An arginine sits midway across the site on this target, the phage gp6-like head-tail connector protein from Bacillota, offering a positive charge one helical turn from a nonpolar leucine. The binder is a 64-residue minibinder that meets this surface with two helices. All structures and changes in binding here are computed predictions, and nothing is measured at the bench.

Target sequence: MALVTWERYSSLYSGIKDEDQFEIAEQKAELEVARVIGAIHWAELPKDISGEFYAGQLCDCICKVIDYQVQAGSKAGKGITSASNDGYSESYAIVKQSEAVEELDANIRAWLSGTGLVRAY

Starting binder: MSREKKIENFLEMARYLASLMRRDGDDYIKSGMTEGALREFIDDINFYRSVFDMIPEKLKRELQ

Computed backbone of the complex, before any changes:
Amino acid sequence: MALVTWERYSSLYSGIKDEDQFEIAEQKAELEVARVIGAIHWAELPKDISGEFYAGQLCDCICKVIDYQVQAGSKAGKGITSASNDGYSESYAIVKQSEAVEELDANIRAWLSGTGLVRAY
Amino acid sequence: MSREKKIENFLEMARYLASLMRRDGDDYIKSGMTEGALREFIDDINFYRSVFDMIPEKLKRELQ
Repeated sequence: MALVTWERYSSLYSGIKDEDQFEIAEQKAELEVARVIGAIHWAELPKDISGEFYAGQLCDCICKVIDYQVQAGSKAGKGITSASNDGYSESYAIVKQSEAVEELDANIRAWLSGTGLVRAY
Repeated sequence: MSREKKIENFLEMARYLASLMRRDGDDYIKSGMTEGALREFIDDINFYRSVFDMIPEKLKRELQ
């Protein structure tokens, strides 16, 4: 079950314009957050988090991941054929994608700061 | 949602889950392949498998 509704996401965020695209983007974002939290800890979260003190922060984190990935996808994925008519574009896209993943992981840790959800490393 | 879009979403999610498995494997190697890191890697892989297993069932309902 998705933690973030389209209504919540679309009220404050704009990376996804079409509700039909939201479901898969939210699923991907939840997977990225689950990876940072740890799969076991993620699975142990209450099914209904609405009463938890971290609920707002976790949902906002998911929304921010959605928009981050839309931005990263626009630079690296969707333009590769049109932007990759030279070799420089391909090399640049590969480097930017790797940097984007490292940045995303760091951002999730920061966005969940103070929740106690993130692994102690 | 159209059948074509559901197929497209299935492909996109399958590719995404594969990329997560690769990234976790890379992280395990970088960790020095400790016992604790292996357990976390296995837990993550089993979680991704459970998500992936649900995708074919959703698509099968659409194909009848």

In the starting model that arginine, R35, forms salt bridges with binder D24 and D27, while target L31 lies against binder Y16, L17, L20, F47 and V51. Each candidate is compared with the parent, meaning the best design up to that point.

The first candidate is D44N, and its predicted effect is, in a word, neutral. Binder D44, on helix 2, hydrogen-bonds to the backbone of target A39, and asparagine does the same. The two side chains are similar in size and both are polar, so the negative charge appears dispensable for this contact. The starting design remains the parent.

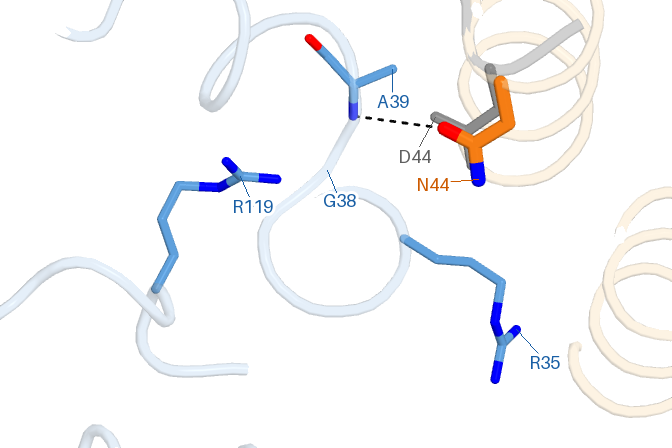
D44N beside target R35, G38, A39 and R119, with the old side chain in gray, the new one in orange and target residues in blue. Each close-up shows one of several predicted models, with close polar atoms joined by dashes; the discussion ignores those that don't recur across predictions.

If M13W is applied to the binder, binding is expected to stay flat. The methionine on helix 1 rests against target I24, whereas tryptophan reaches target Q27 and L31. Binder F47 gains contact with target R35, and binder K58 a hydrogen bond to target Q27. In exchange, binder Y16 and L20 come off L31, and binder D24 loses its packing against R35. The gains and losses plausibly cancel, and the substitution is not kept.

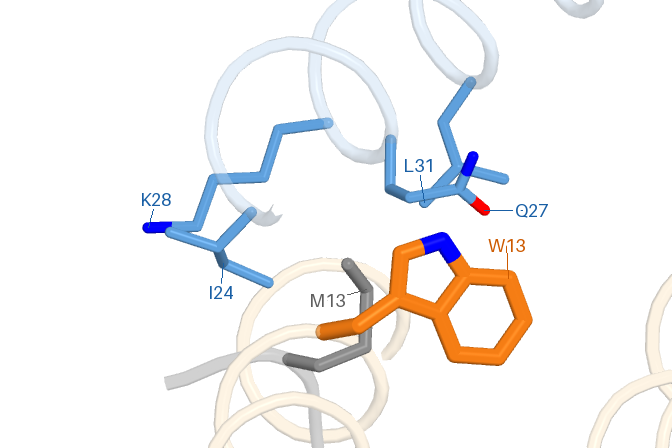
M13W with target I24, Q27, K28 and L31.

Assessed next is E40D+Y48W; in prediction, it underperforms the parent by a wide margin. On the parent's helix 2, E40 forms a salt bridge with target R119 and Y48 just grazes target R35. The candidate cannot be placed reliably on the target, so it has no new contacts to read. A shorter acid might miss R119, or the larger ring might crowd R35, but the pair does not separate these possibilities. Both are dropped.

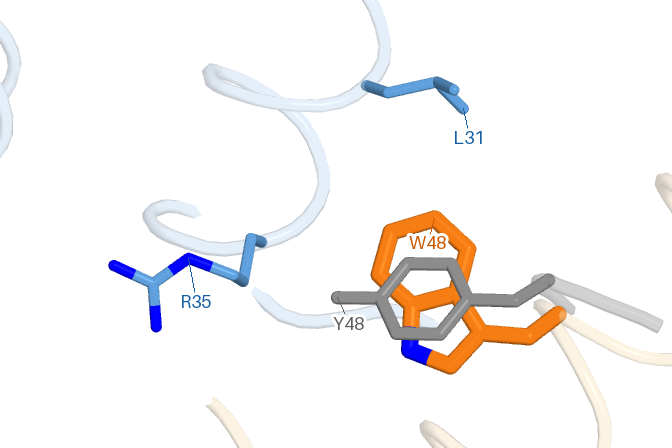
Y48W with target L31 and R35.

With E12W, predicted binding goes down sharply. Binder E12, on helix 1, lies against target I24 and K28 and pairs its carboxylate with that lysine. With tryptophan there, no trustworthy arrangement of the complex emerges. Losing the charge pair is a likely cause, though the bulk of the indole could also contribute. E12 stays.

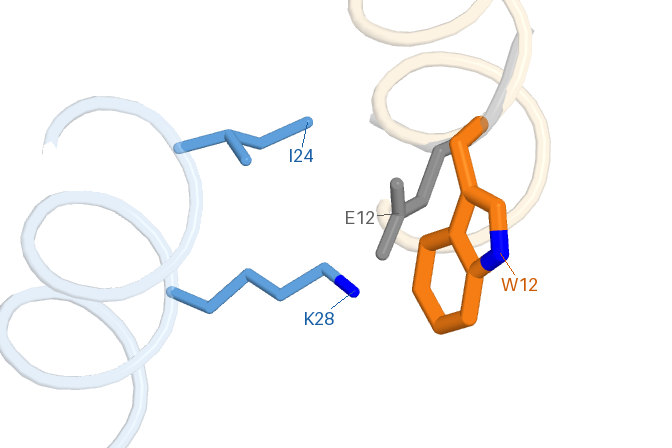
E12W, with the variant laid onto the parent's pose, near target I24 and K28.

Carrying P56T, the binder is improved in modelled binding relative to the parent. Position 56, on helix 2, has no consistent contact with the target as either proline or threonine, so the contacts do not explain the gain. Proline lacks the backbone NH that a regular helix uses for hydrogen bonding, and replacing it may steady this end of the binder. The P56T design becomes the parent.

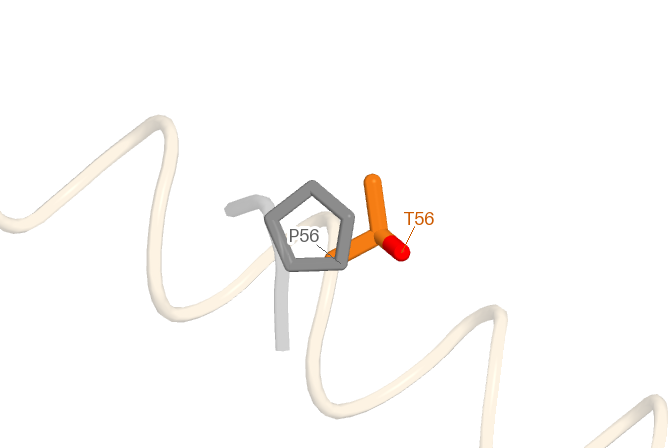
P56T, with no target residue close enough to be drawn.

The L17V+E40V variant is predicted to bind the target far less tightly than the parent does. Binder L17, on helix 1, sits against target L31, which the shorter valine hardly reaches. Binder E40 has no stable target contact in this parent, and valine there meets target Y121. Binder M13 gains contact with L31, while binder D24 loses its packing against target R35 and binder D44 its hydrogen bond to target A39. Thinner packing around L31 is a reasonable suspect, but this candidate alone cannot assign the loss. Neither substitution is kept.

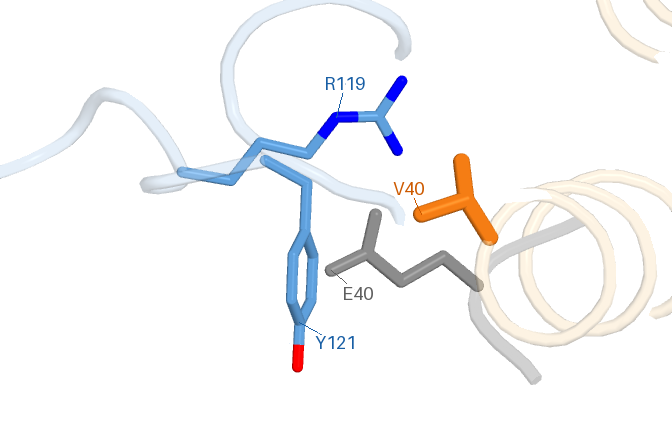
E40V with target R119 and Y121.

Summed up in a word, the prediction for D43F is worse. Binder D43, on helix 2, leans on target I40, and so does phenylalanine. An aromatic ring beside an isoleucine looks like a natural match, yet it finds no additional partner, and the binder loses the packing of D24 against target R35 and the bond from D44 to the target A39 backbone. The ring may disturb how the helix sits. The parent is retained.

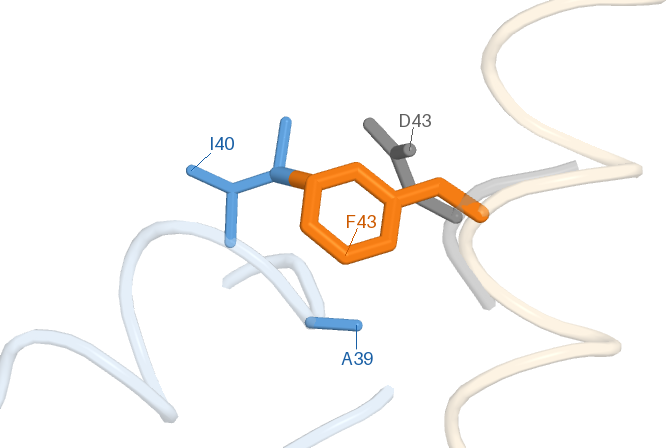
D43F with target A39 and I40.

If L17V is applied alone, computed binding falls steeply. Valine again only brushes target L31, binder M13 again comes into contact with that leucine, and binder D44 loses its bond to target A39. This substitution is therefore enough to produce a large loss without E40V. Valine is one carbon shorter than leucine and branches next to the backbone, so it probably both fills the space less well and suits the helix less. L17 stays.

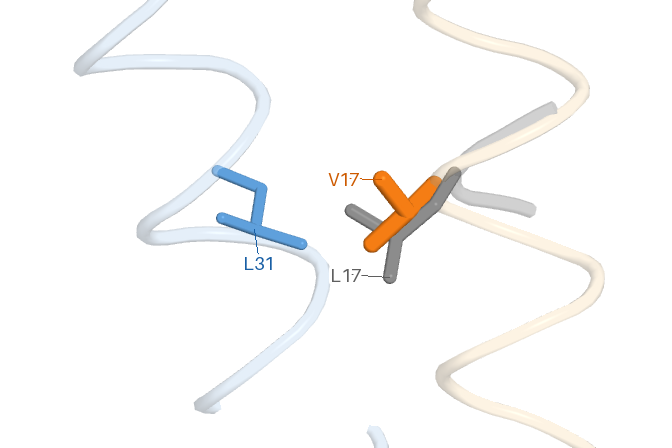
L17V with target L31.

Assessed in the model, the I29V binder performs like the parent. Position 29, on helix 1, makes no persistent target contact with either side chain, and trimming a carbon there seems tolerated. Binder D24 loses its packing against target R35 and binder D44 its bond to target A39. Since these contacts can vanish with little predicted cost, their loss is a weak explanation for the earlier declines. I29V is not carried forward.

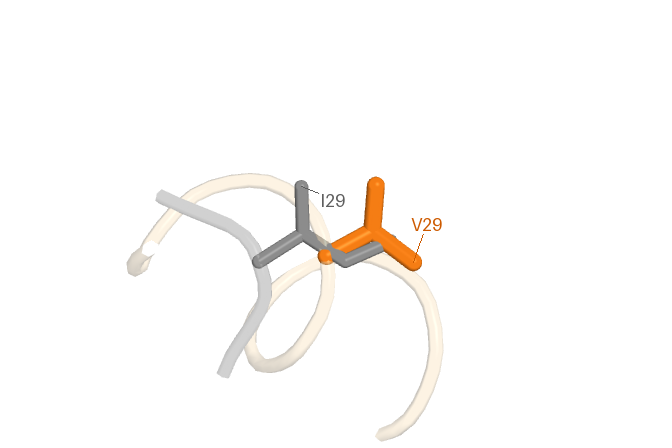
I29V, with no target residue near enough to appear.

What D27I does to predicted binding is lower it greatly. Binder D27, on helix 1, forms a salt bridge with target R35, while isoleucine settles against target S98 and V101 instead. Contacts change all along the interface: binder M13, R23 and D44 pick up target K28, Q97 and R35, respectively, and binder N9, Y16 and D24 lose packing against target I24, E32 and R35. The new nonpolar contacts apparently cannot replace a charge pair that may help position the helix. The parent stands.

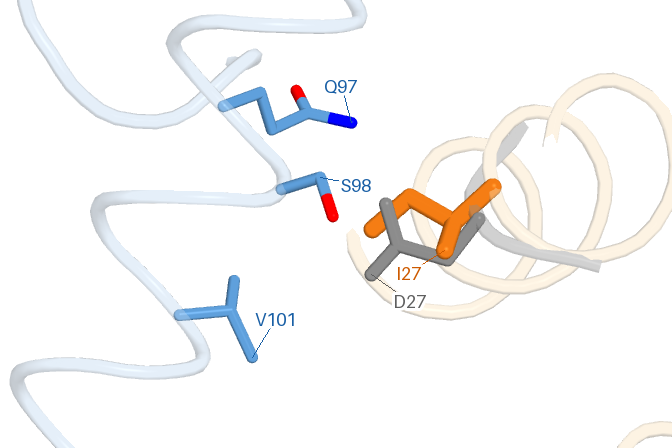
D27I, with the old binder laid onto the new pose, near target Q97, S98 and V101.

Carrying I7V+D44N, the binder improves on the parent in predicted binding. Position 7, on helix 1, has no lasting target contact before or after. At binder position 44, the hydrogen bond to the target A39 backbone fades to a glancing touch. Binder R15 comes close to the like-charged target K28, and binder D24 loses its packing against target R35. None of this accounts for a gain. D44N was neutral in the starting design, but I7V is untested alone and the parent has since changed, so the credit stays with the pair. Both join P56T in the new parent.

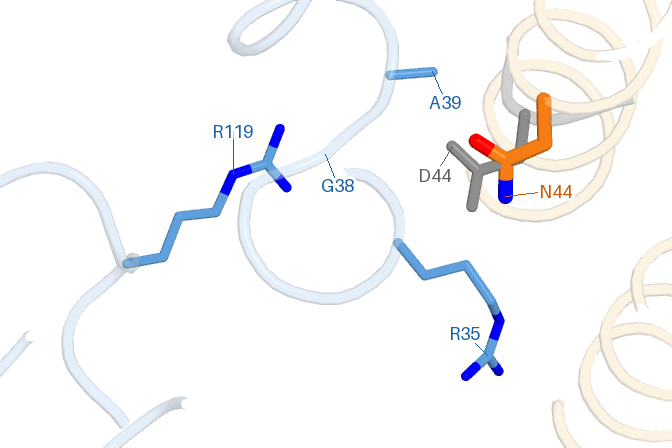
D44N in this candidate, with target R35, G38, A39 and R119.

The complex between the target and the F47M variant is modelled as tighter than the parent's. Binder F47, on helix 2, covers a nonpolar patch made of target L31, A34, A39 and W42. Methionine keeps L31, A34 and A39 but gives up W42. Binder Y48 now lies against L31 in place of binder V51, and binder E12 comes off target I24. A flexible, unbranched side chain may fit this patch better than a rigid ring and leave room for the neighbouring tyrosine. F47M is carried forward.

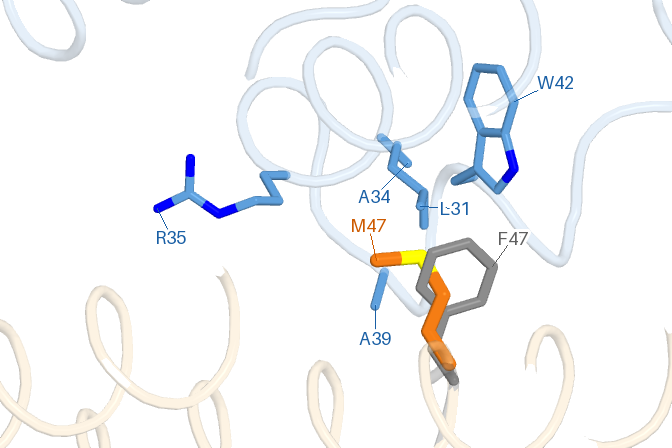
F47M with target L31, A34, R35, A39 and W42.

For M54L, the one-word prediction is neutral. Methionine and leucine at this helix 2 position both only skim target Q27, and the other change is that binder M13 gains contact with target K28. Exchanging similar nonpolar side chains at the rim of the interface seems to matter little. The parent keeps M54.

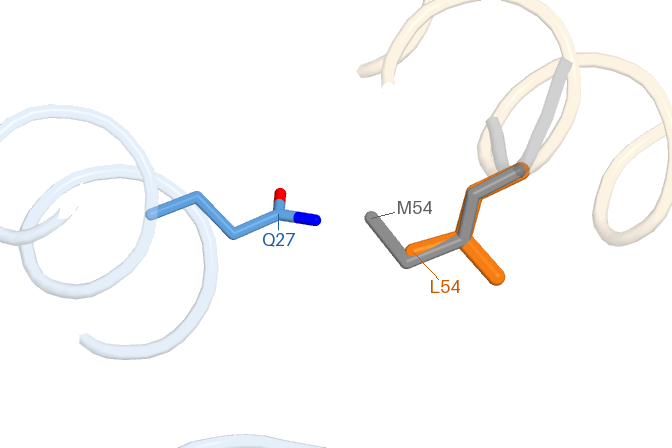
M54L with target Q27.

If R23V+D24L is applied, binding is expected to drop far below the parent's. On helix 1, binder R23 forms a salt bridge with target E32 and touches target V101, though it sits near the like-charged R35, which binder D24 pairs with. Both replacements lie against R35, and valine keeps V101, but the salt bridges are gone. Binder Y48 also loses its hydrogen bond to R35, binder L20 loses its contact there, and binder D27 approaches the like-charged target D105.

Some changes look helpful: binder K30 pairs with target E102, binder E12 regains target I24, and binder R15 moves away from target K28. They appear too little to offset surrounding a charged patch with hydrocarbon. Neither substitution is isolated here, and neither is kept.

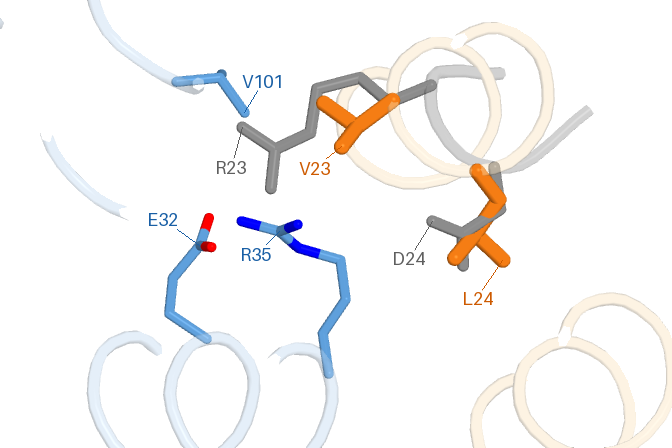
R23V+D24L with target E32, R35 and V101.

Assessed on its own, D24W leaves the binder heavily underperforming the parent in prediction. The aspartate's salt bridge to target R35 cannot be made by tryptophan, and the model finds no dependable placement for this candidate. Both candidates that put a larger, uncharged residue at position 24 fare badly, which suggests a need for a small acid, although charge and size are not tested separately. D24 stays.

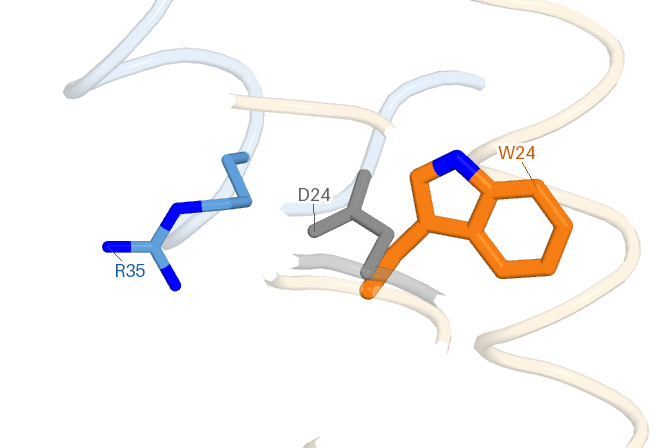
D24W with target R35.

With R23Q, computed binding goes down. Glutamine keeps the contact with target V101 and replaces the like-charge approach to target R35 with a hydrogen bond, while binder M13 and Y48 gain packing against target K28 and R35, respectively. The salt bridge to target E32 is lost, however. That pairing seems worth more than the repulsion it brings, a reading that also fits the candidate containing R23V. The parent is retained.

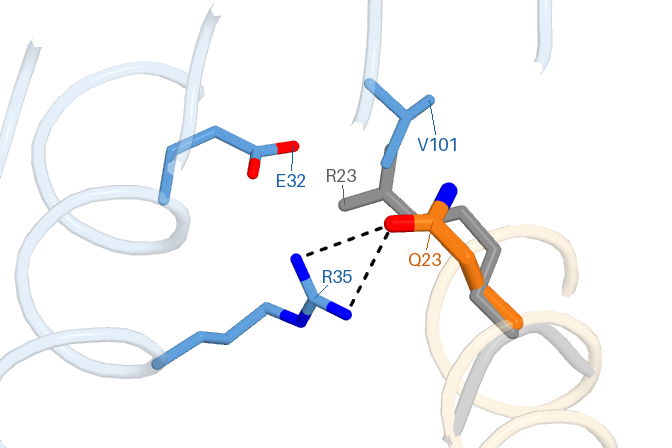
R23Q with target E32, R35 and V101.

The best design in the series is I7V+D44N+F47M+P56T. It ranks far above the starting binder in predicted binding, and its interface is modelled with confidence.

Final binder: MSREKKVENFLEMARYLASLMRRDGDDYIKSGMTEGALREFIDNINMYRSVFDMITEKLKRELQ

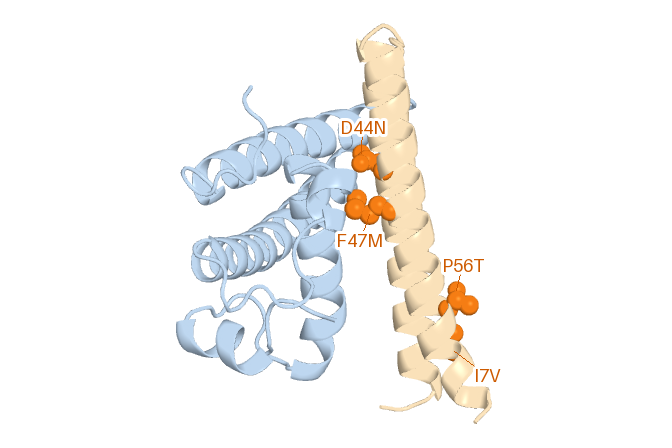
The whole final complex, with the target in pale blue, the binder in pale orange and the side chains that differ from the start as orange spheres.

Against this target, the predictions favor a nonpolar core centred on target L31. In the final model, binder Y16, L20, M47 and Y48 surround it, and the tyrosines also make hydrogen bonds, Y16 to target E32 and Q69 and Y48 to target R35. Methionine is preferred to phenylalanine at binder position 47, and leucine to valine at 17, although L17 is tested in an earlier parent and is not among the final contacts.

Around that core, the predictions favor complementary charges: binder E12 for target K28, binder R23 for target E32, and binder D24 for target R35. Aspartate is also preferred to isoleucine at binder position 27, even though its salt bridge is absent from the final model. Replacing these charges with nonpolar or aromatic side chains is the main thing to avoid, along with phenylalanine at 43 and the E40D+Y48W pair. Binder positions 13, 29, 44 and 54 tolerate the substitutions tried, and the predicted gains from P56T and I7V+D44N suggest that positions with little or no target contact deserve attention too.